Mutations in a minibinder directed at a Thauera DUF995 protein

The target was a DUF995 domain-containing protein from Thauera. Its site comprised a short helix and the neighbouring strands and loops.

Target sequence: MNRLLACAAAALLLGACASTEKELIDKGMKPLDATRAQALLSGNTATGTTASGNGFIIYNAPDGTSRGKSGSSSDAGKWEVTSDGQHCNQWKTWRGGERRCAKLYEVDGEFRYFEGGKYGGRYKIEQGNPYRL

Starting minibinder, 87 residues: SFGLDLFRRIRASGVLSDEQFRILERQFQAERERLRREYAPYADDPEARRNIERTAFALAFLKYEYLFSEEQQERIVALYDREAAAQ

Modelled complex:
């Protein structure tokens, strides 16, 4: 309740949760290129919140495997960065096992991700695998 | 290998001075060796090897990014993208 209310209130005041990729592009922002996305994600942990308010912790190993936790749920998958800088994940069970790809934007010290132009969520990067996933 | 092919592209393009090229290549090799040691059980997996080399290059590039002009950075990124698409 409180986290959903706080997110909704922040979105109404700042418009951040409702932002589209087009809004960032119109402000002159560019997504991370493939090299920078690779260095950001590989061997590091993304900790964040989806657009719907669900928290997640995702470790992307340098060998192309991923591990994730969201609430009481956990999963394993594979990840890559495409040549145009999109971060793709394919989980065993999450998202129906579909390969999902997102462009990444650095905004105010965090990273926002957009799937097909639609806001998917935001995260920060922690070095390594501190949650032992 | 991704690394061999990418450095061939970078060399052929003329984007970097000989010194810049040597610095970047040496750092790439160091990063790759470190990651291979950490992930040795996956050494024979082609997908893992490719991702380790992509990571090694990206880390080396960012470490020495300050030595490259903005134009050099953009050209290297484009060459990386081209090689990633080819493999």
């Amino acid at each position: 309740m409180n986290r959903l209310l706080a997110c909704a209130a922040a979105a109404l005041l700042l418009g951040a949760c409702a932002s589209t990729e087009k809004e960032l592009i119109d402000k002159g922002m560019k997504p991370l290129d493939a090299t920078r996305a690779q260095a950001l994600l590989s061997g590091n942990t993304a900790t964040g919140t989806t657009a719907s308010g669900n928290g997640f912790i995702i470790y992307n190993a340098p060998d192309g495997t991923s591990r994730g936790k969201s609430g009481s749920s956990s999963d394993a998958g594979k990840w890559e960065v495409t040549s145009d800088g999109q971060h793709c994940n394919q989980w065993k069970t999450w998202r129906g096992g579909e390969r999902r790809c997102a462009k990444l934007y650095e905004v105010d010290g965090e990273f926002r991700y957009f799937e097909g132009g639609k806001y998917g969520g935001r995260y920060k990067i922690e070095q390594g695998n501190p949650y032992r996933l | 290998s991704f690394g061999l092919d990418l450095f061939r592209r970078i060399r052929a393009s003329g984007v970097l001075s000989d010194e810049q090229f040597r610095i970047l290549e040496r750092q790439f090799q160091a990063e790759r060796e470190r990651l291979r040691r950490e992930y040795a059980p996956y050494a024979d997996d082609p997908e893992a090897r490719r991702n380790i080399e992509r990571t090694a290059f990206a880390l080396a590039f960012l470490k020495y990014e300050y030595l490259f002009s903005e134009e050099q950075q953009e050209r290297i990124v484009a060459l990386y993208d081209r090689e990633a698409a080819a493999q």

The binder's third and fourth helices lay against the target helix around Thr35, Arg36, Gln38 and Ala39, while its second and third helices met the target loop bearing Pro62 and Asp63. All structures and binding effects described here were computed, not observed. Mutations were made in the binder, each time on the best design so far, termed the working design.

1. Tyr39, in helix 2, was mutated to Asn. The tyrosine had hydrogen-bonded to target Tyr59 and rested against target Pro62 and Asp63. The mutant was predicted to behave as a compromised binder. Asn39 kept only the Pro62 contact, probably because it was too short to span the loop and reach Tyr59.

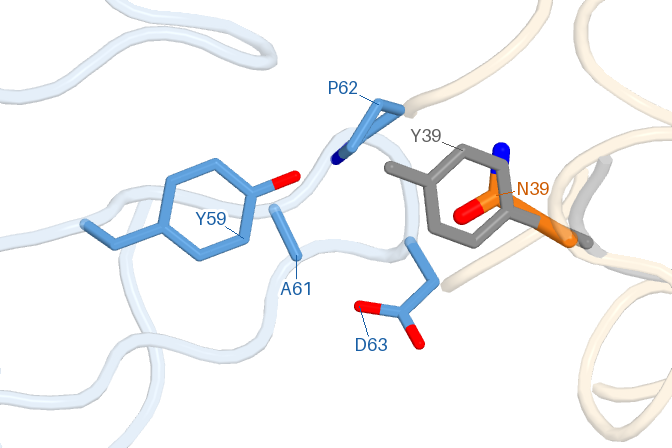
Tyr39 to Asn, with the old side chain in gray, the new one in orange, and target Tyr59, Ala61, Pro62 and Asp63 in blue. In every panel, a dashed line is a polar contact in that particular model; the text counts only contacts that most of the models share.

2. Tyr39 to Lys was combined with Ile52 to Thr, in helix 3. Both original residues had touched target Pro62. Predicted affinity worsened greatly. The binder could not be placed reliably on the target. Loss of nonpolar cover over the proline was a plausible cause, although the two effects could not be separated.

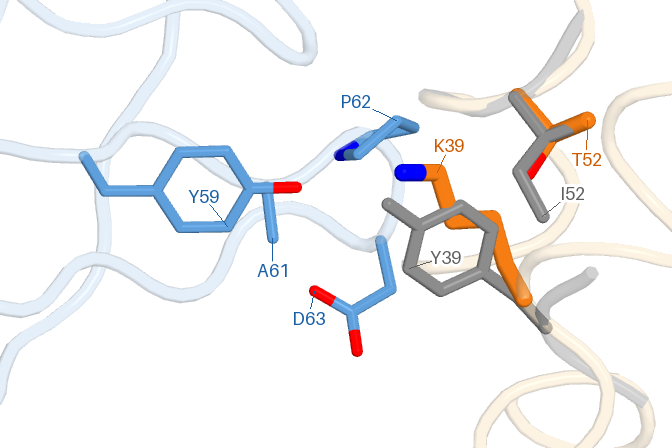
Tyr39 to Lys and Ile52 to Thr, overlaid on the earlier pose, with target Tyr59, Ala61, Pro62 and Asp63.

3. Ala48 to His and Arg54 to Gln altered helix 3 residues that had contacted target Asp63 and Gln38, respectively. Their computed effect was to reduce binding. Both contacts persisted and His48 added a hydrogen bond to the Asp63 backbone, but binder Leu59 left target Ala39. Either the added bulk or the lost charge may have outweighed the new bond.

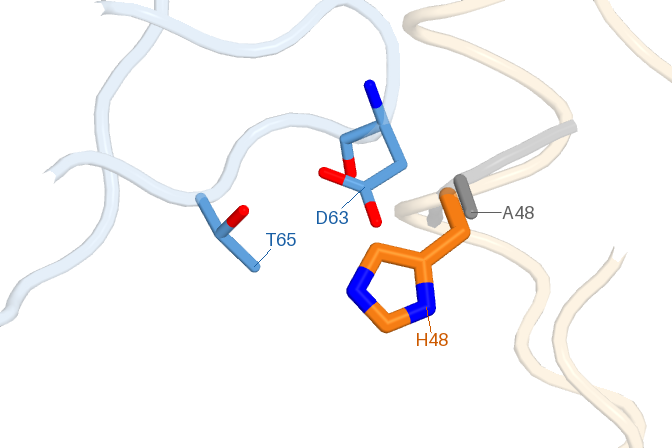
Ala48 to His, beside target Asp63 and Thr65.

4. Leu62, in helix 3 against target Ala39, was mutated to Glu. The mutant was modelled as a severely compromised binder. No dependable binding arrangement emerged, perhaps because a carboxylate is costly to remove from water and gains little beside a methyl group.

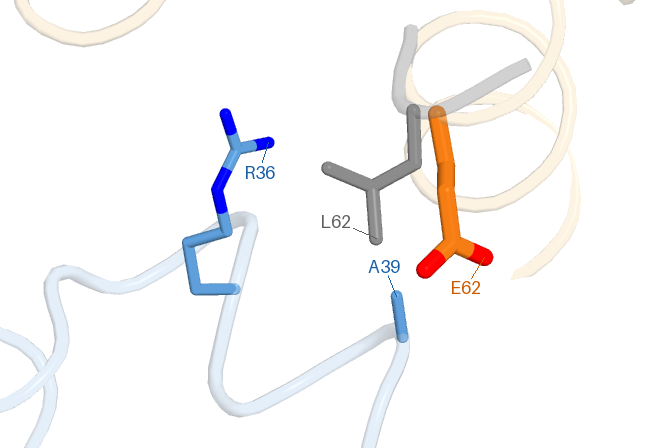
Leu62 to Glu, with target Arg36 and Ala39.

5. Tyr80 to Phe removed the hydroxyl from a helix 4 ring that lay on target Ala34 and Thr35. Predicted affinity fell sharply. The binder's placement became uncertain, which the contacts did not explain, as the hydroxyl had no identified hydrogen bond to the target.

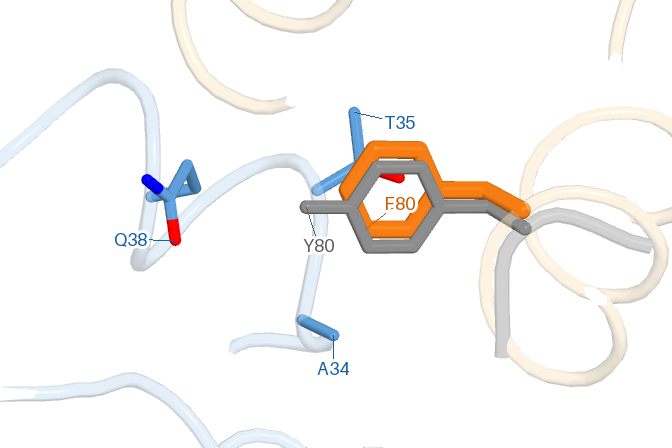
Tyr80 to Phe, near target Ala34, Thr35 and Gln38.

6. Ala48 to Tyr was paired with Val77 to Tyr, in helix 4. The original residues had touched target Asp63 and Asp33, respectively. The predicted effect was a large reduction in binding. Tyr48 additionally reached target Thr65, and Tyr77 hydrogen-bonded to target Asp33 and Arg36. However, binder Phe61, Leu62 and Gln73 lost their respective contacts with target Thr35, Ala39 and Arg36, suggesting that one or both rings displaced the existing interface.

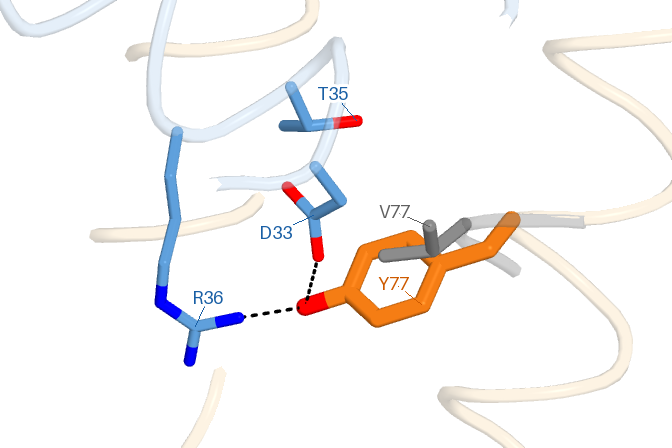
Val77 to Tyr, with target Asp33, Thr35 and Arg36.

7. Leu59, in helix 3, had leaned on target Ala39 and was mutated to Lys. The mutant was predicted to be an improved binder and replaced the starting sequence as the working design. Lys59 hydrogen-bonded to the backbone of target Ala39 and Ser42. Carbonyl groups near the end of a helix often lack partners, so a long side chain ending in an amine probably suited this spot.

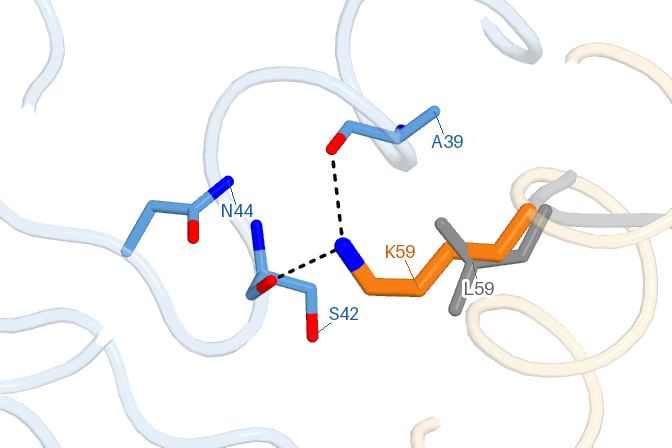
Leu59 to Lys, with target Ala39, Ser42 and Asn44.

8. Tyr39 to Trp enlarged the ring that linked target Tyr59 with the Pro62 loop. Computed affinity worsened. Trp39 covered target Ala61, Pro62 and Asp63 but made no bond to Tyr59, and a backbone hydrogen bond between binder Ile52 and target Pro62 disappeared. Aromatic surface apparently could not substitute for tyrosine's fit and hydroxyl.

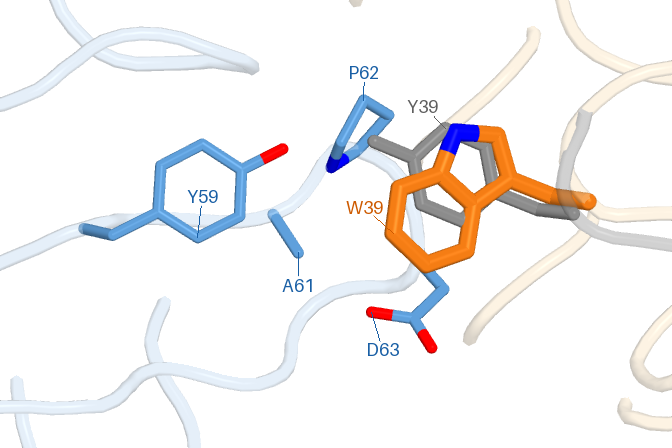
Tyr39 to Trp, beside target Tyr59, Ala61, Pro62 and Asp63.

9. Ala58, in helix 3 and nestled among target Thr35, Gln38 and Ala39, was mutated to Leu. The modelled effect was to reduce binding greatly. No reliable complex was obtained, probably because leucine could not fit where the two helices approached so closely.

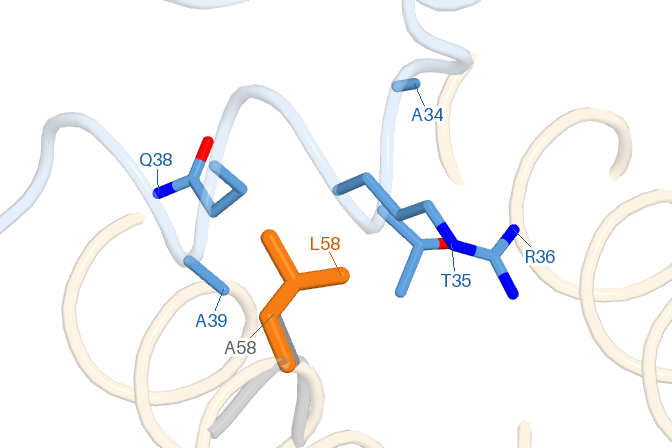
Ala58 to Leu, overlaid on the earlier pose, with target Ala34, Thr35, Arg36, Gln38 and Ala39.

10. Ala58 to Val added two methyl groups at the same contact with target Thr35, Gln38 and Ala39. The mutant behaved computationally as a much poorer binder. Val58 retained these neighbours, but binder Lys59 lost its hydrogen bonds to the target backbone and Ile52 no longer packed against target Pro62. Even modest branching appeared to wedge the helices apart.

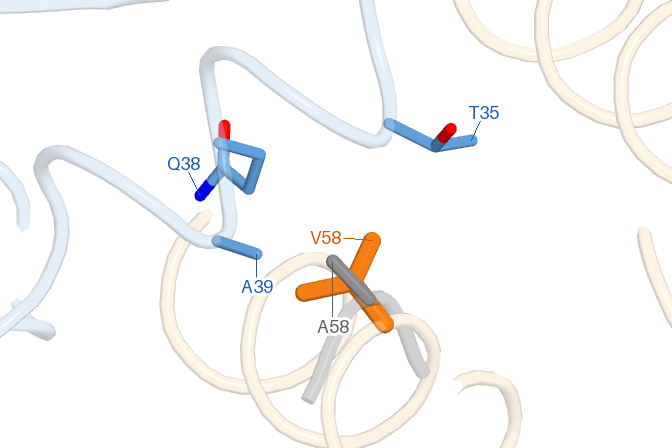
Ala58 to Val, among target Thr35, Gln38 and Ala39.

11. Tyr39 to Leu put an aliphatic side chain in place of the partner of target Tyr59, Pro62 and Asp63. Predicted affinity dropped steeply. The binder's position was left unresolved, suggesting that hydrophobicity alone was insufficient here.

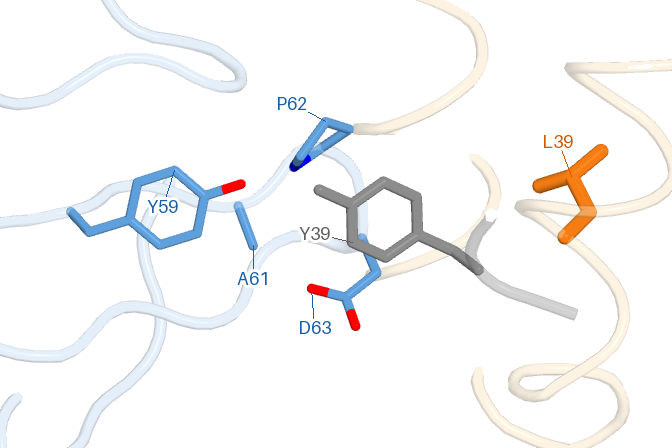
Tyr39 to Leu, overlaid on the earlier pose, with target Tyr59, Ala61, Pro62 and Asp63.

12. Ile52, which had both packed against target Pro62 and shared a backbone hydrogen bond with it, was mutated to Gln. The computed effect was much weaker binding. Gln52 still touched the proline, but the bond was gone and binder Tyr39 lost contact with target Asp63. A flexible polar side chain probably seated this loop less well than isoleucine.

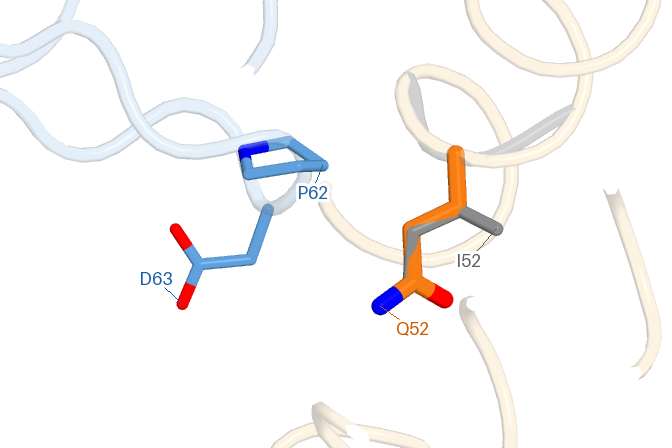
Ile52 to Gln, next to target Pro62 and Asp63.

13. Tyr42, in the loop between helices 2 and 3, had rested on target Asp63 and was mutated to Thr. The mutant was modelled as an improved binder and became the working design. Thr42 hydrogen-bonded to Asp63, whose carboxylate was presumably better served by a small hydroxyl donor than by an adjacent ring.

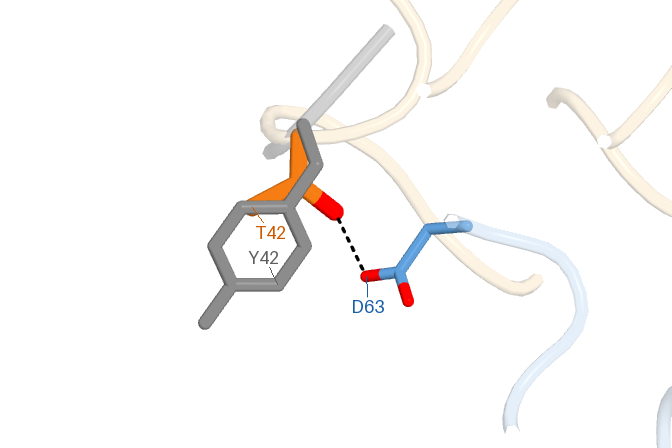
Tyr42 to Thr, beside target Asp63.

14. Tyr80 to Phe was combined with Asp81 to Ser in helix 4. Tyr80 had lain on target Ala34 and Thr35, while Asp81 only grazed target Ala34 and Ser83. Predicted affinity improved, and both mutations were carried forward. Phe80 extended its packing to target Gln38, and Ser81 hydrogen-bonded to the backbone of target Ser83. The serine may have let the ring settle closer, but it was never tested alone, and this background also differed from that of mutant 5 by Lys59 and Thr42.

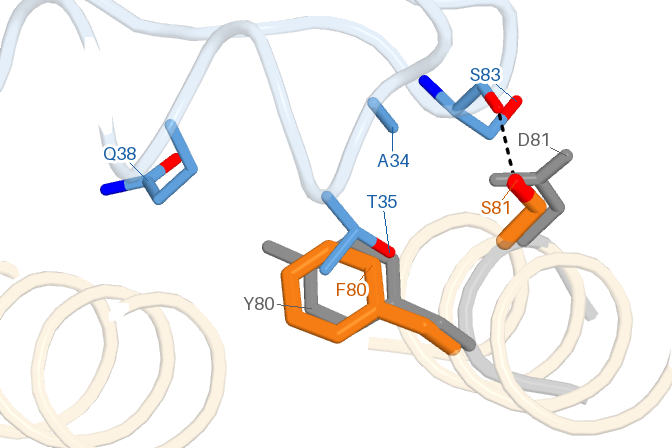
Tyr80 to Phe and Asp81 to Ser, with target Ala34, Thr35, Gln38 and Ser83.

15. Arg54, which lay along target Gln38 and hydrogen-bonded to the backbone of target Val81, was mutated to Lys. This did essentially nothing to predicted binding, and the working design was unchanged. Lys54 reproduced both interactions, suggesting that either long, cationic donor sufficed.

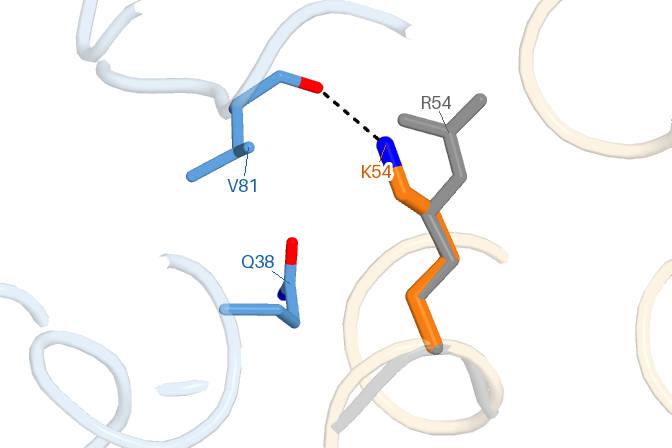
Arg54 to Lys, with target Gln38 and Val81.

16. Asp45 to Glu, at a loop position without persistent target contact, accompanied Arg54 to Lys at the contact with target Gln38 and Val81. The mutant was predicted to be equivalent to the working design and was not adopted. Glu45 found no stable partner and Lys54 again preserved the arginine's interactions, which probably explained the tolerance.

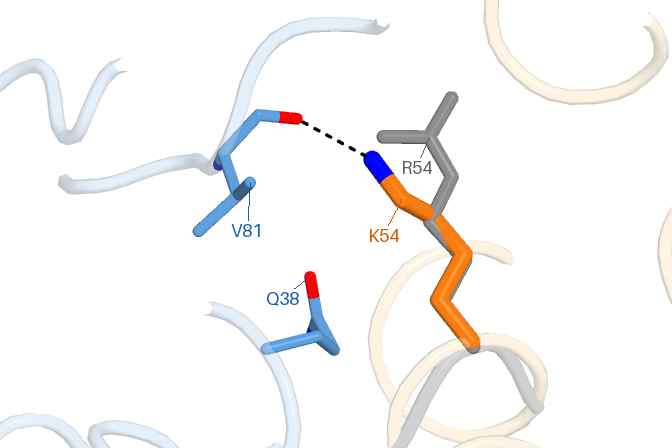
Arg54 to Lys in the double mutant, with target Gln38 and Val81.

17. Binder Glu33, a helix 2 residue with no lasting target contact, was mutated to Asp. Computed affinity was maintained, and the mutation was not kept. The aspartate also stayed clear of the target, so shortening the side chain while conserving its charge presumably mattered little.

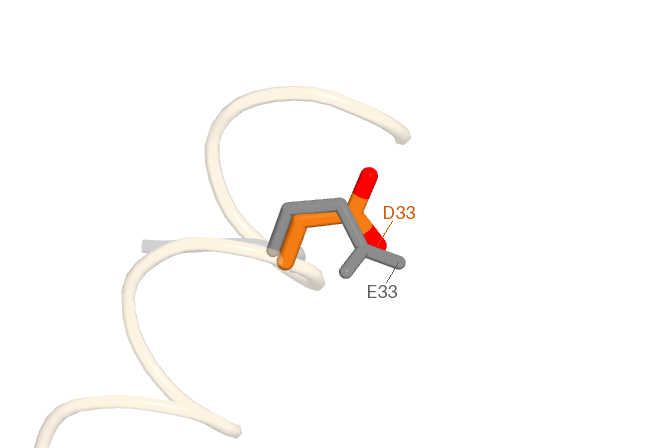
Binder Glu33 to Asp, with no target residue near enough to be drawn.

The best design was mutant 14, carrying Tyr42 to Thr, Leu59 to Lys, Tyr80 to Phe and Asp81 to Ser. It was predicted to bind far better than the starting design, with a confidently modelled interface.

Final sequence: SFGLDLFRRIRASGVLSDEQFRILERQFQAERERLRREYAPTADDPEARRNIERTAFAKAFLKYEYLFSEEQQERIVALFSREAAAQ

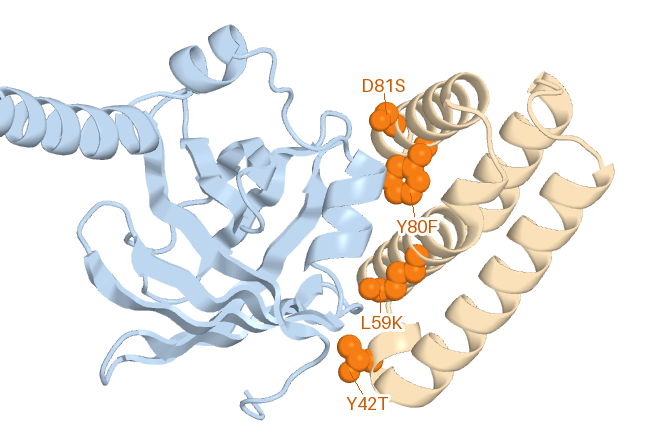
The final complex, with the target in pale blue, the binder in pale orange, and side chains that differ from the start as orange spheres.

At the target's Pro62 loop, the predictions favored nonpolar Ile52 and Tyr39, whose ring covered the loop while its hydroxyl reached target Tyr59. Small, polar Thr42 was preferred to tyrosine, although its bond to target Asp63 was not evident in the final model. Against the target helix, they favored a very small Ala58, hydrophobic Leu62, and long cationic donors to the target backbone: Lys59, and Arg or Lys at 54. Phe80 was favored together with Ser81 in the later background. Binder Asn51 and Thr55 hydrogen-bonded to target Gln38, and Glu65 formed a salt bridge with target Arg36, but these positions were not varied.

The predictions disfavored replacing binder Tyr39, enlarging Ala58, and placing polar or charged side chains at 52 or 62. Bulky residues at 48 and 77 were also suspect, though tested only in double mutants. New hydrogen bonds accompanied predicted gains only where the surrounding interface stayed intact.